Researcher: A tyrosine flanked by a glutamate and a histidine marks this site in the loops of our target, a cupredoxin domain-containing protein from an unclassified Haladaptatus.

Target: MVQTTTRRRLLQSSGLLFVAATAGCTGGGSDDGGGDGAPAASFTLGGETSGWQGQSPDEIAETTNPTLQLTAGETYELTWENLDGMEHELIIEDGNGSELEATESNDEKGATESITFEATSEMASYYCEYHPEQMRGSVEVSEE

Starting nanobody: EVQLVESGGGLVQAGGSLRLSCVASGIIIDDDINAWYRQPPGNERDWVATIWKGKTAYADSVKGRFTVSRDNAKNTLYLQMNSLEPEDTATYYCWDHRNKIWGQGTLVTVSS

In silico complex, binder last:
């Protein structure tokens, strides 16, 4: 379990808490509160200017710019930790380069950002807004 | 007009040094993310070095030999390349993130 809910204060006043979606709240937030609840998988990456570093699950661990294998219609959580203190922001794009999902950015070593999203067949790549050439990995989406 | 213009490339013997310059016009590059990339002949473009707010990052293949720096008064990005190897032969490009622009490139050829 890779969530760190207390120290992050990710949604103090406006939203719902986003600890591992164990709450039965109604979907209504922009962060995929309308899915089927708990995510199908949670991915953790490290952000470095040389590339995204896979951390978990084991299938992507220690892999640079790992391919994310998703199933259309399933809900996923993606978290990245800033490893080098440069500014990073994770964006998921379609095959035409259009943004589909994005985390917030940060520039502090050790800080994390996350999103929860529903996988769609258009998803093709993820990359860093600031280092899009070398911090880029593939997204492969299968039908069930 | 906004542009980045690289200079300082040329032919150099292995073990030698070159300093590349990238002069920005029409924009101010201080506090921006700037980077050097290179494209070896017949290959894809590779990341070399990045500078942002005094912080720097380098590709493993150039660490300890190359230094990226910026002179804000001259609106110029530099790449100091020491201990050059034939594998460093490439066209070198500078990049400015805010404006999403590339320079035209400057060719560096390292002979053995």
């Amino acid at each position: 379990m890779v969530q760190t809910t207390t120290r992050r204060r990710l949604l103090q006043s406006s939203g719902l808490l986003f600890v591992a979606a164990t709450a039965g709240c109604t979907g209504g937030g922009s962060d995929d509160g309308g899915g089927d609840g708990a995510p199908a998988a949670s991915f953790t990456l490290g952000g470095e200017t040389s590339g995204w570093q896979g951390q978990s699950p084991d299938e992507i661990a220690e892999t640079t710019n790992p391919t994310l294998q998703l199933t259309a219609g399933e809900t996923y959580e993606l978290t990245w930790e800033n490893l080098d203190g440069m500014e990073h922001e994770l964006i998921i794009e379609d095959g035409n380069g259009s943004e589909l999902e994005a985390t917030e950015s940060n520039d502090e070593k050790g800080a994390t950002e996350s999103i929860t999203f529903e996988a769609t067949s258009e998803m093709a790549s993820y990359y860093c807004e600031y280092h899009p050439e070398q911090m880029r990995g593939s997204v492969e989406v299968s039908e069930e | 007009e906004v542009q980045l213009v690289e200079s300082g490339g040329g032919l150099v013997q292995a073990g030698g040094s070159l300093r590349l310059s990238c002069v920005a016009s029409g924009i101010i590059i201080d506090d921006d993310i700037n980077a050097w990339y290179r494209q070896p002949p017949g290959n894809e473009r590779d990341w070399v070095a990045t500078i942002w707010k005094g912080k720097t990052a380098y590709a493993d293949s150039v660490k300890g030999r190359f230094t990226v720096s910026r002179d804000n008064a001259k609106n110029t990005l530099y790449l100091q390349m020491n201990s050059l190897e034939p594998e460093d032969t490439a066209t070198y490009y500078c990049w400015d993130h805010r404006n999403k622009i590339w320079g035209q490139g400057t060719l560096v050829t390292v002979s053995s």

Modeller: That is Tyr130, numbering each chain sequentially. Target residues Glu129 to Gln134 form the site with Thr49, Ser50, Gly85, Met86, Glu87 and Asp107. All structures and binding effects here are computed, not measured.

Researcher: With the starting nanobody as baseline, does H97L+K100G+I101L attach better?

Modeller: No, it is predicted to attach far less well. In CDR3, His97 hydrogen-bonds to target Glu129 and Lys100 forms a salt bridge with it. Neither replacement can do that, and no reliable pose emerges.

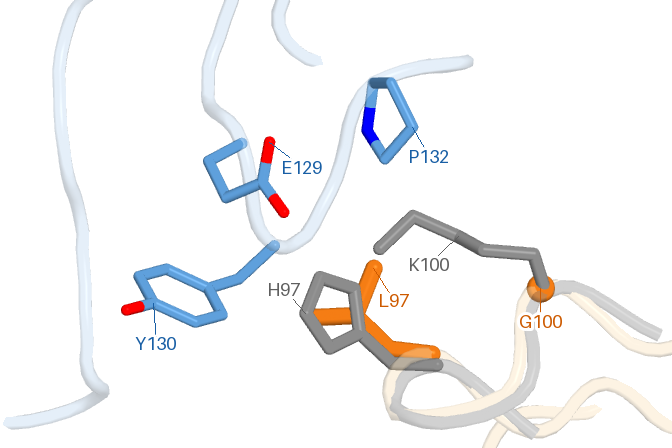
H97L and K100G overlaid on the baseline pose near Glu129, Tyr130 and Pro132, with old side chains gray, new ones orange and target residues blue. In every panel, a dashed line is a polar contact in that particular model; the text counts only contacts that most of the models share.

Researcher: Would W52L+H97L+K100G bind less well than the baseline?

Modeller: No, about as well in the prediction, so the baseline stays. In CDR2, Leu52 trades tryptophan's contacts with target Met86, Glu87 and Asp107 for Tyr130, while Leu97 meets Tyr130 and Pro132. The binder loses salt bridges to Glu129 and Glu133, perhaps offset by one from its Lys53 to Glu87.

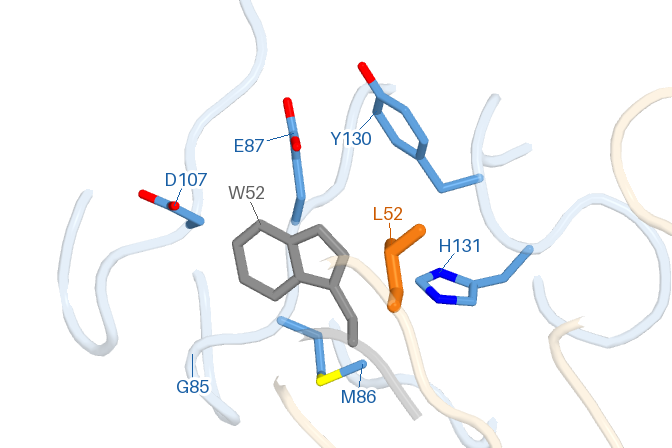
W52L beside Met86, Glu87, Asp107 and Tyr130.

Researcher: True or false: I33T+T50W+A57G would outperform the baseline.

Modeller: False, it is expected to underperform badly, with no dependable pose. Ile33 in CDR1 lies against target Tyr130 and His131, while Thr50 and Ala57 in CDR2 touch target Thr49. Tryptophan may crowd that space.

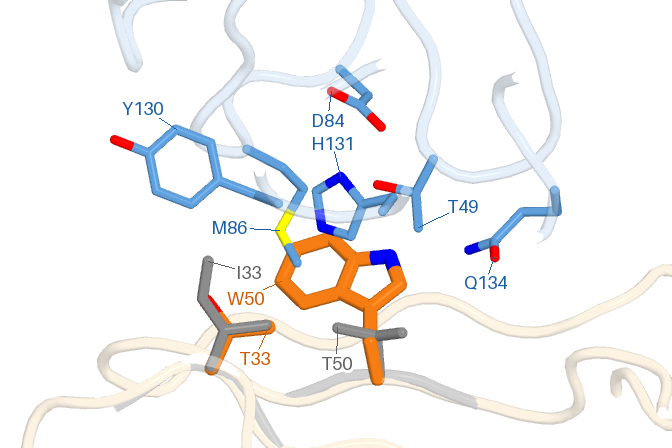
T50W and I33T overlaid on the baseline pose near Thr49, Met86 and Tyr130.

Researcher: Does I33P+T50A improve attachment?

Modeller: No, predicted attachment is much weaker, and the placement is uncertain. Proline may distort CDR1, and alanine offers target Thr49 and Met86 less surface than threonine.

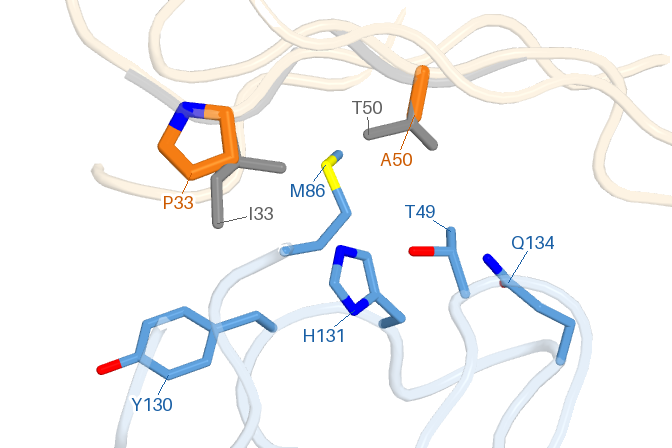
I33P and T50A overlaid on the baseline pose near Thr49, Met86 and Tyr130.

Researcher: Would I33Y+K55L+K100V bind less well?

Modeller: Yes, far less well in the model, which cannot place it convincingly. It removes Lys100's salt bridge and replaces Lys55, which hydrogen-bonds to the target's Gly85 backbone. Tyrosine may also be too bulky beside Tyr130.

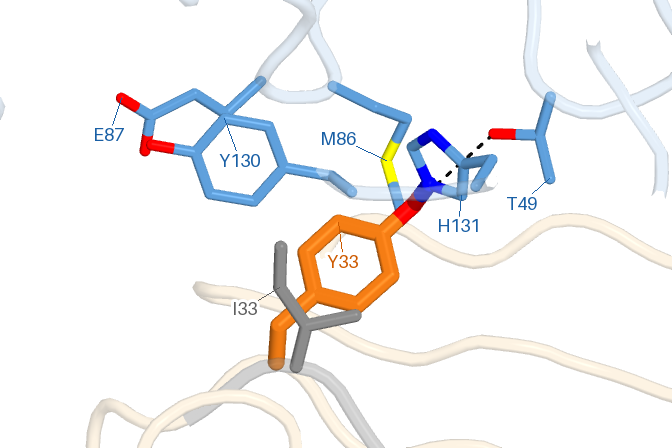
I33Y beside Met86, Tyr130 and His131.

Researcher: True or false: T50S+K55L would beat the baseline.

Modeller: False, it is predicted to fall far behind, without a settled pose. Both original residues rest on target Met86. Serine drops a methyl group and leucine drops a charge near acidic residues; either could matter.

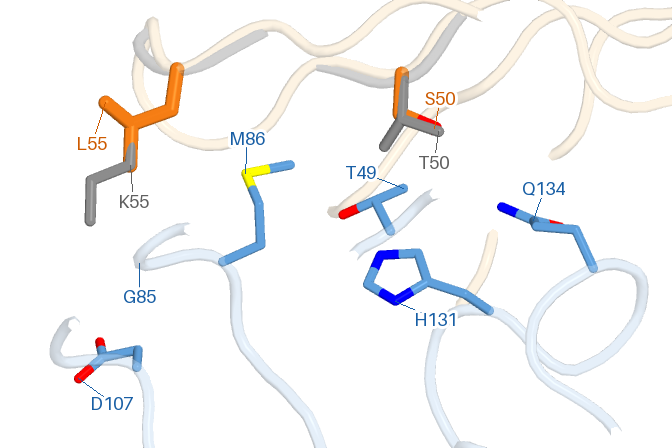
K55L and T50S overlaid on the baseline pose near Gly85, Met86 and Asp107.

Researcher: After W52L+H97L+I101L, does the binder attach better?

Modeller: Yes, better by prediction, and this becomes the baseline. Leu97 gives up hydrogen bonds to target Glu129 for the rings of Tyr130 and Pro132, a plausible nonpolar match. The smaller Leu52 retains contact with Glu87, and the binder's Lys53 and Lys55 gain bonds to Glu87 and the Asp107 backbone. Unlike the tied candidate, this one keeps Lys100 and has Leu101, but neither holds the target, so contacts don't explain the gap.

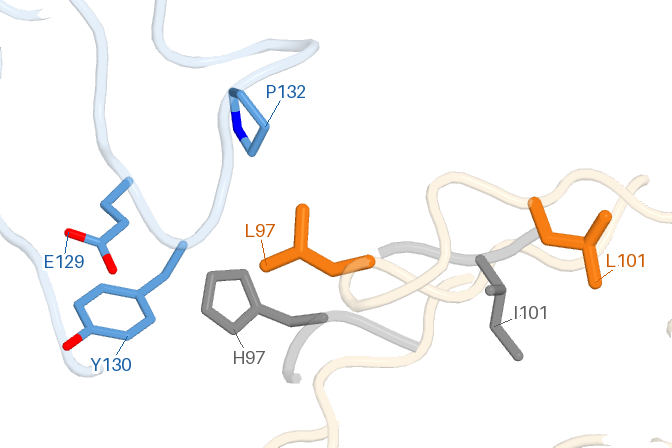
H97L and I101L, with Glu129, Tyr130 and Pro132.

Researcher: Would I33Y+T50N bind less well than this baseline?

Modeller: Yes, much less well as modelled, with no reliable pose. Ile33 contacts target Tyr130, while Thr50 now only grazes the target. Both replacements are larger and may not fit.

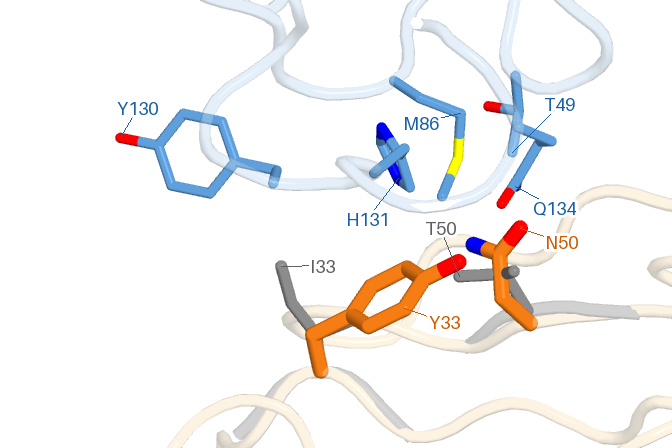
I33Y and T50N overlaid on the baseline pose near Met86, Tyr130 and His131.

Researcher: True or false: I29L+I33V would outperform the baseline.

Modeller: True, it is predicted to do better and becomes the baseline. Val33 keeps the contact with target Tyr130 using one carbon fewer, possibly easing the fit. Position 29 in CDR1 stays off the target, but an indirect contribution remains possible.

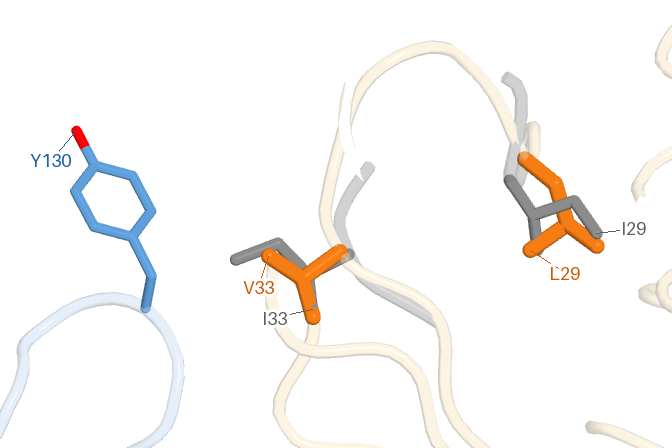
I33V and I29L, with Tyr130.

Researcher: Does T56F+L97F attach better?

Modeller: No, it is expected to attach less well. Phe97 keeps target Tyr130 but exchanges Pro132 for Glu129, probably a poorer partner for a nonpolar ring. Position 56 in CDR2 only brushes target Met86 either way.

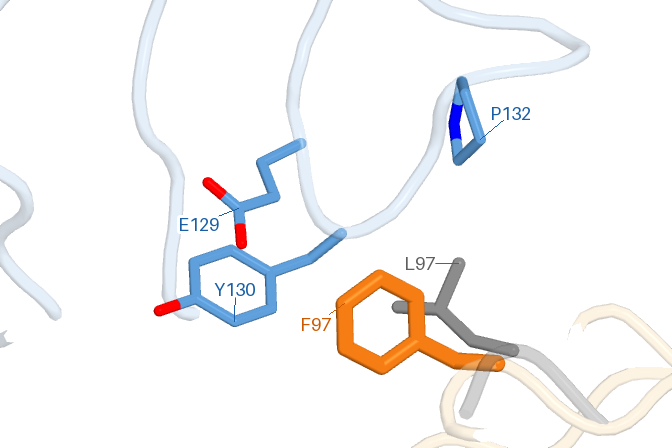
L97F beside Glu129, Tyr130 and Pro132.

Researcher: Would V33I+L97H+L101I bind less well?

Modeller: Yes, the prediction is far worse. These reversions restore His97's hydrogen bond to the target's Glu129 backbone, but positions 97 and 52 both lose Tyr130, though Ile33 still touches it. Covering that ring may matter more than the bond.

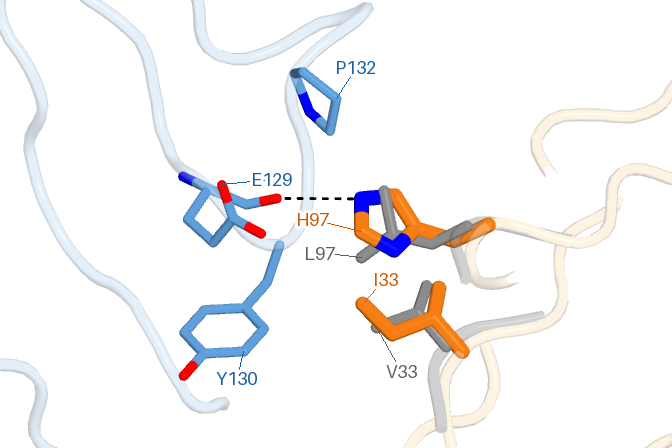
L97H and V33I beside Glu129, Tyr130 and Pro132.

Researcher: True or false: V33F+W95L+L97I would beat the baseline.

Modeller: False, it trails badly in the model. Phe33 and Ile97 still reach target Tyr130, but position 97 loses Pro132, and shrinking Trp95 in CDR3 removes its contact with target Glu133.

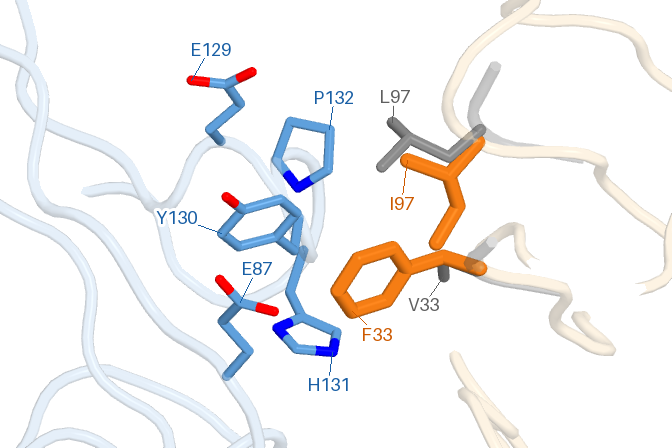
L97I and V33F beside Tyr130, His131 and Pro132.

Researcher: After K53R+L97Q, is attachment better?

Modeller: No, it is predicted to be far poorer, and the pose is unresolved. Arginine could in principle keep Lys53's salt bridge to target Glu87, so I suspect polar glutamine against Tyr130 and Pro132.

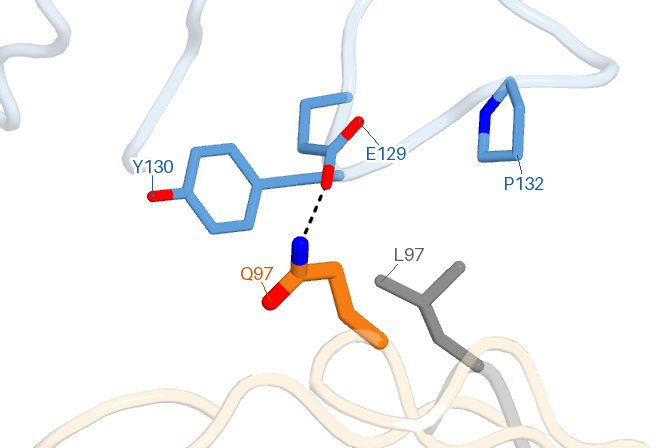
L97Q beside Glu129, Tyr130 and Pro132.

Researcher: Would L52I+L97H bind less well?

Modeller: Yes, much less well by prediction. Ile52 keeps target Tyr130 but swaps Glu87 for Met86. His97 retains both rings and adds a hydrogen bond to the Glu129 backbone, so lost contacts hardly explain this. Burying a polar side chain may be costly.

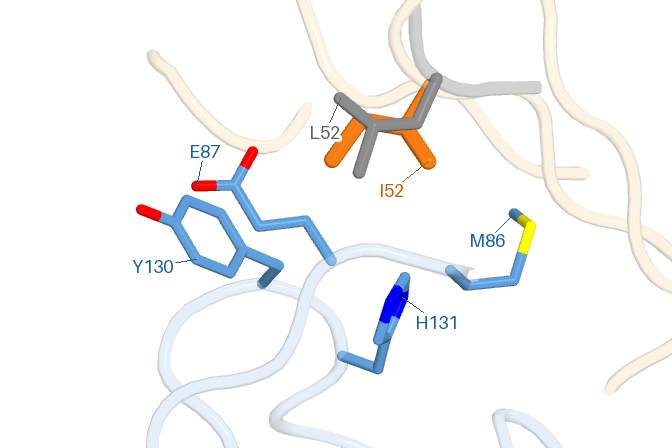
L52I beside Met86, Glu87 and Tyr130.

Researcher: True or false: V33I+L97K would outperform the baseline.

Modeller: False, it is expected to do far worse, with no credible pose. Although target Glu129 is nearby, lysine puts a charge where leucine covers Tyr130 and Pro132, and position 33 regains bulk.

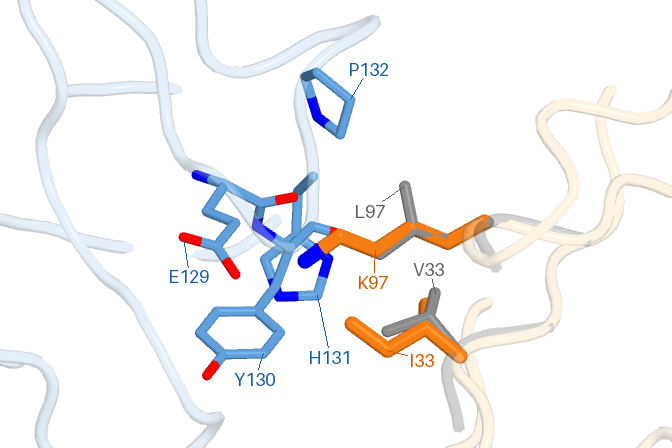
L97K and V33I overlaid on the baseline pose near Glu129, Tyr130 and Pro132.

Researcher: Does V33L+L97V attach better?

Modeller: No, modelled attachment is much weaker. Leu33 adds target His131 to its Tyr130 contact, and Val97 keeps both of leucine's partners. The contacts don't explain the drop; perhaps Leu33 crowds while Val97 underfills.

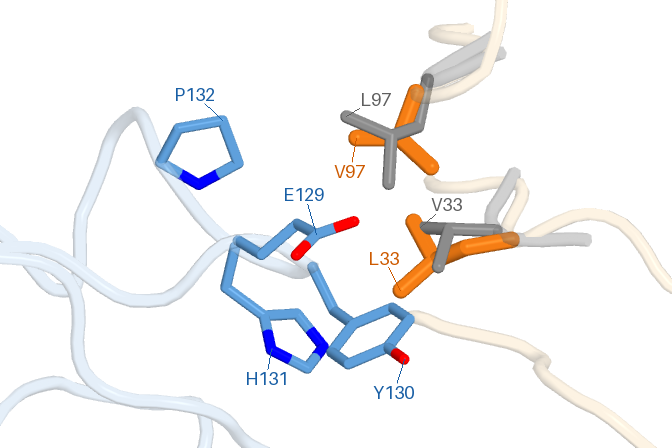
L97V and V33L beside Tyr130, His131 and Pro132.

Researcher: Would V33G+T56I bind less well?

Modeller: No, it is predicted to bind better and becomes the baseline. Gly33 gives up target Tyr130, Ile56 only skims Met86 as threonine does, and the binder's Lys53 now also packs against Glu87. Removing a side chain may let the loops settle, but neither mutation can be credited alone.

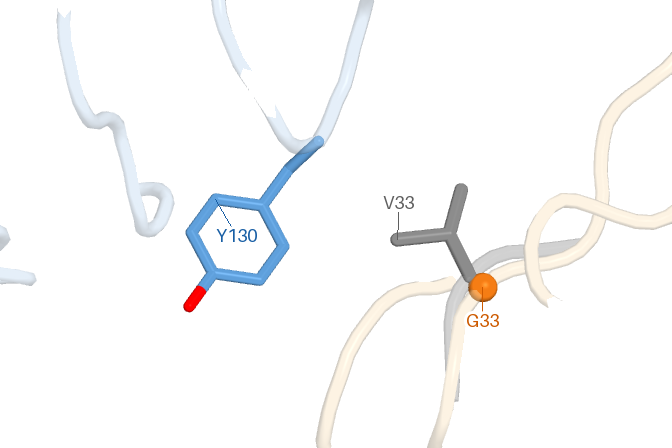
V33G beside Tyr130.

Researcher: True or false: T50Y+L52M would beat the baseline.

Modeller: False, it is predicted to lag far behind, with no trustworthy pose. Tyrosine may overfill Thr50's place near target Met86 and His131, and flexible methionine may fit Glu87 and Tyr130 less snugly than leucine.

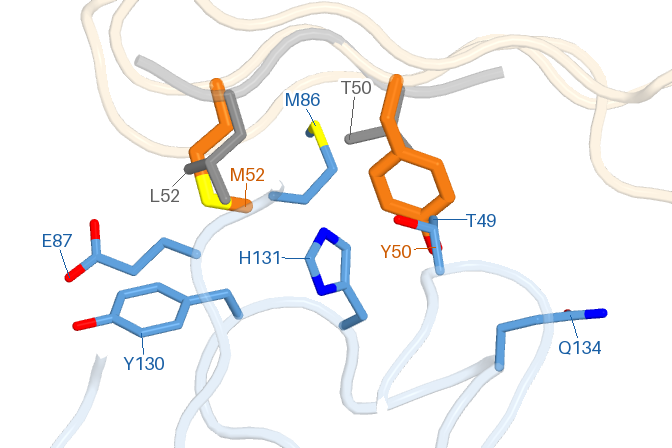
T50Y and L52M overlaid on the baseline pose near Met86, Glu87 and Tyr130.

Researcher: Which design is best overall?

Modeller: The one carrying I29L+I33G+W52L+T56I+H97L+I101L, predicted to bind far better than the start, with a confidently modelled interface.

Final nanobody: EVQLVESGGGLVQAGGSLRLSCVASGIILDDDGNAWYRQPPGNERDWVATILKGKIAYADSVKGRFTVSRDNAKNTLYLQMNSLEPEDTATYYCWDLRNKLWGQGTLVTVSS

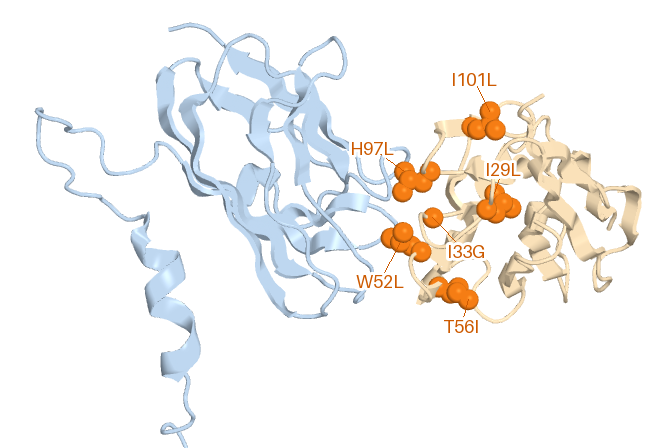
The final complex, with the target pale blue, the binder pale orange and side chains that differ from the start as orange spheres.

Researcher: What does this target want from a binder?

Modeller: The predictions favor leucines at binder positions 52 and 97 around target Tyr130, with Leu97 also covering Pro132, and little or no side chain at 33. They favor lysines at 53 and 55, which form salt bridges with target Glu87 and Asp107; Lys55 also hydrogen-bonds to the Gly85 and Asp107 backbones.

Binder aromatics carry much of the rest: Tyr37, Trp95 and Trp102 lie against target Glu133, Tyr37 hydrogen-bonds to Gln134, and Trp47 covers Thr49, Ser50 and Gln134. The binder's small Ala57 rests on Thr49 and Met86.

Bonds to target Glu129 appear dispensable. The predictions discourage bulk at 33, replacing Thr50 or Lys55, and polar, aromatic or beta-branched substitutes for Leu97. Every candidate combines mutations, so each of these preferences is an inference.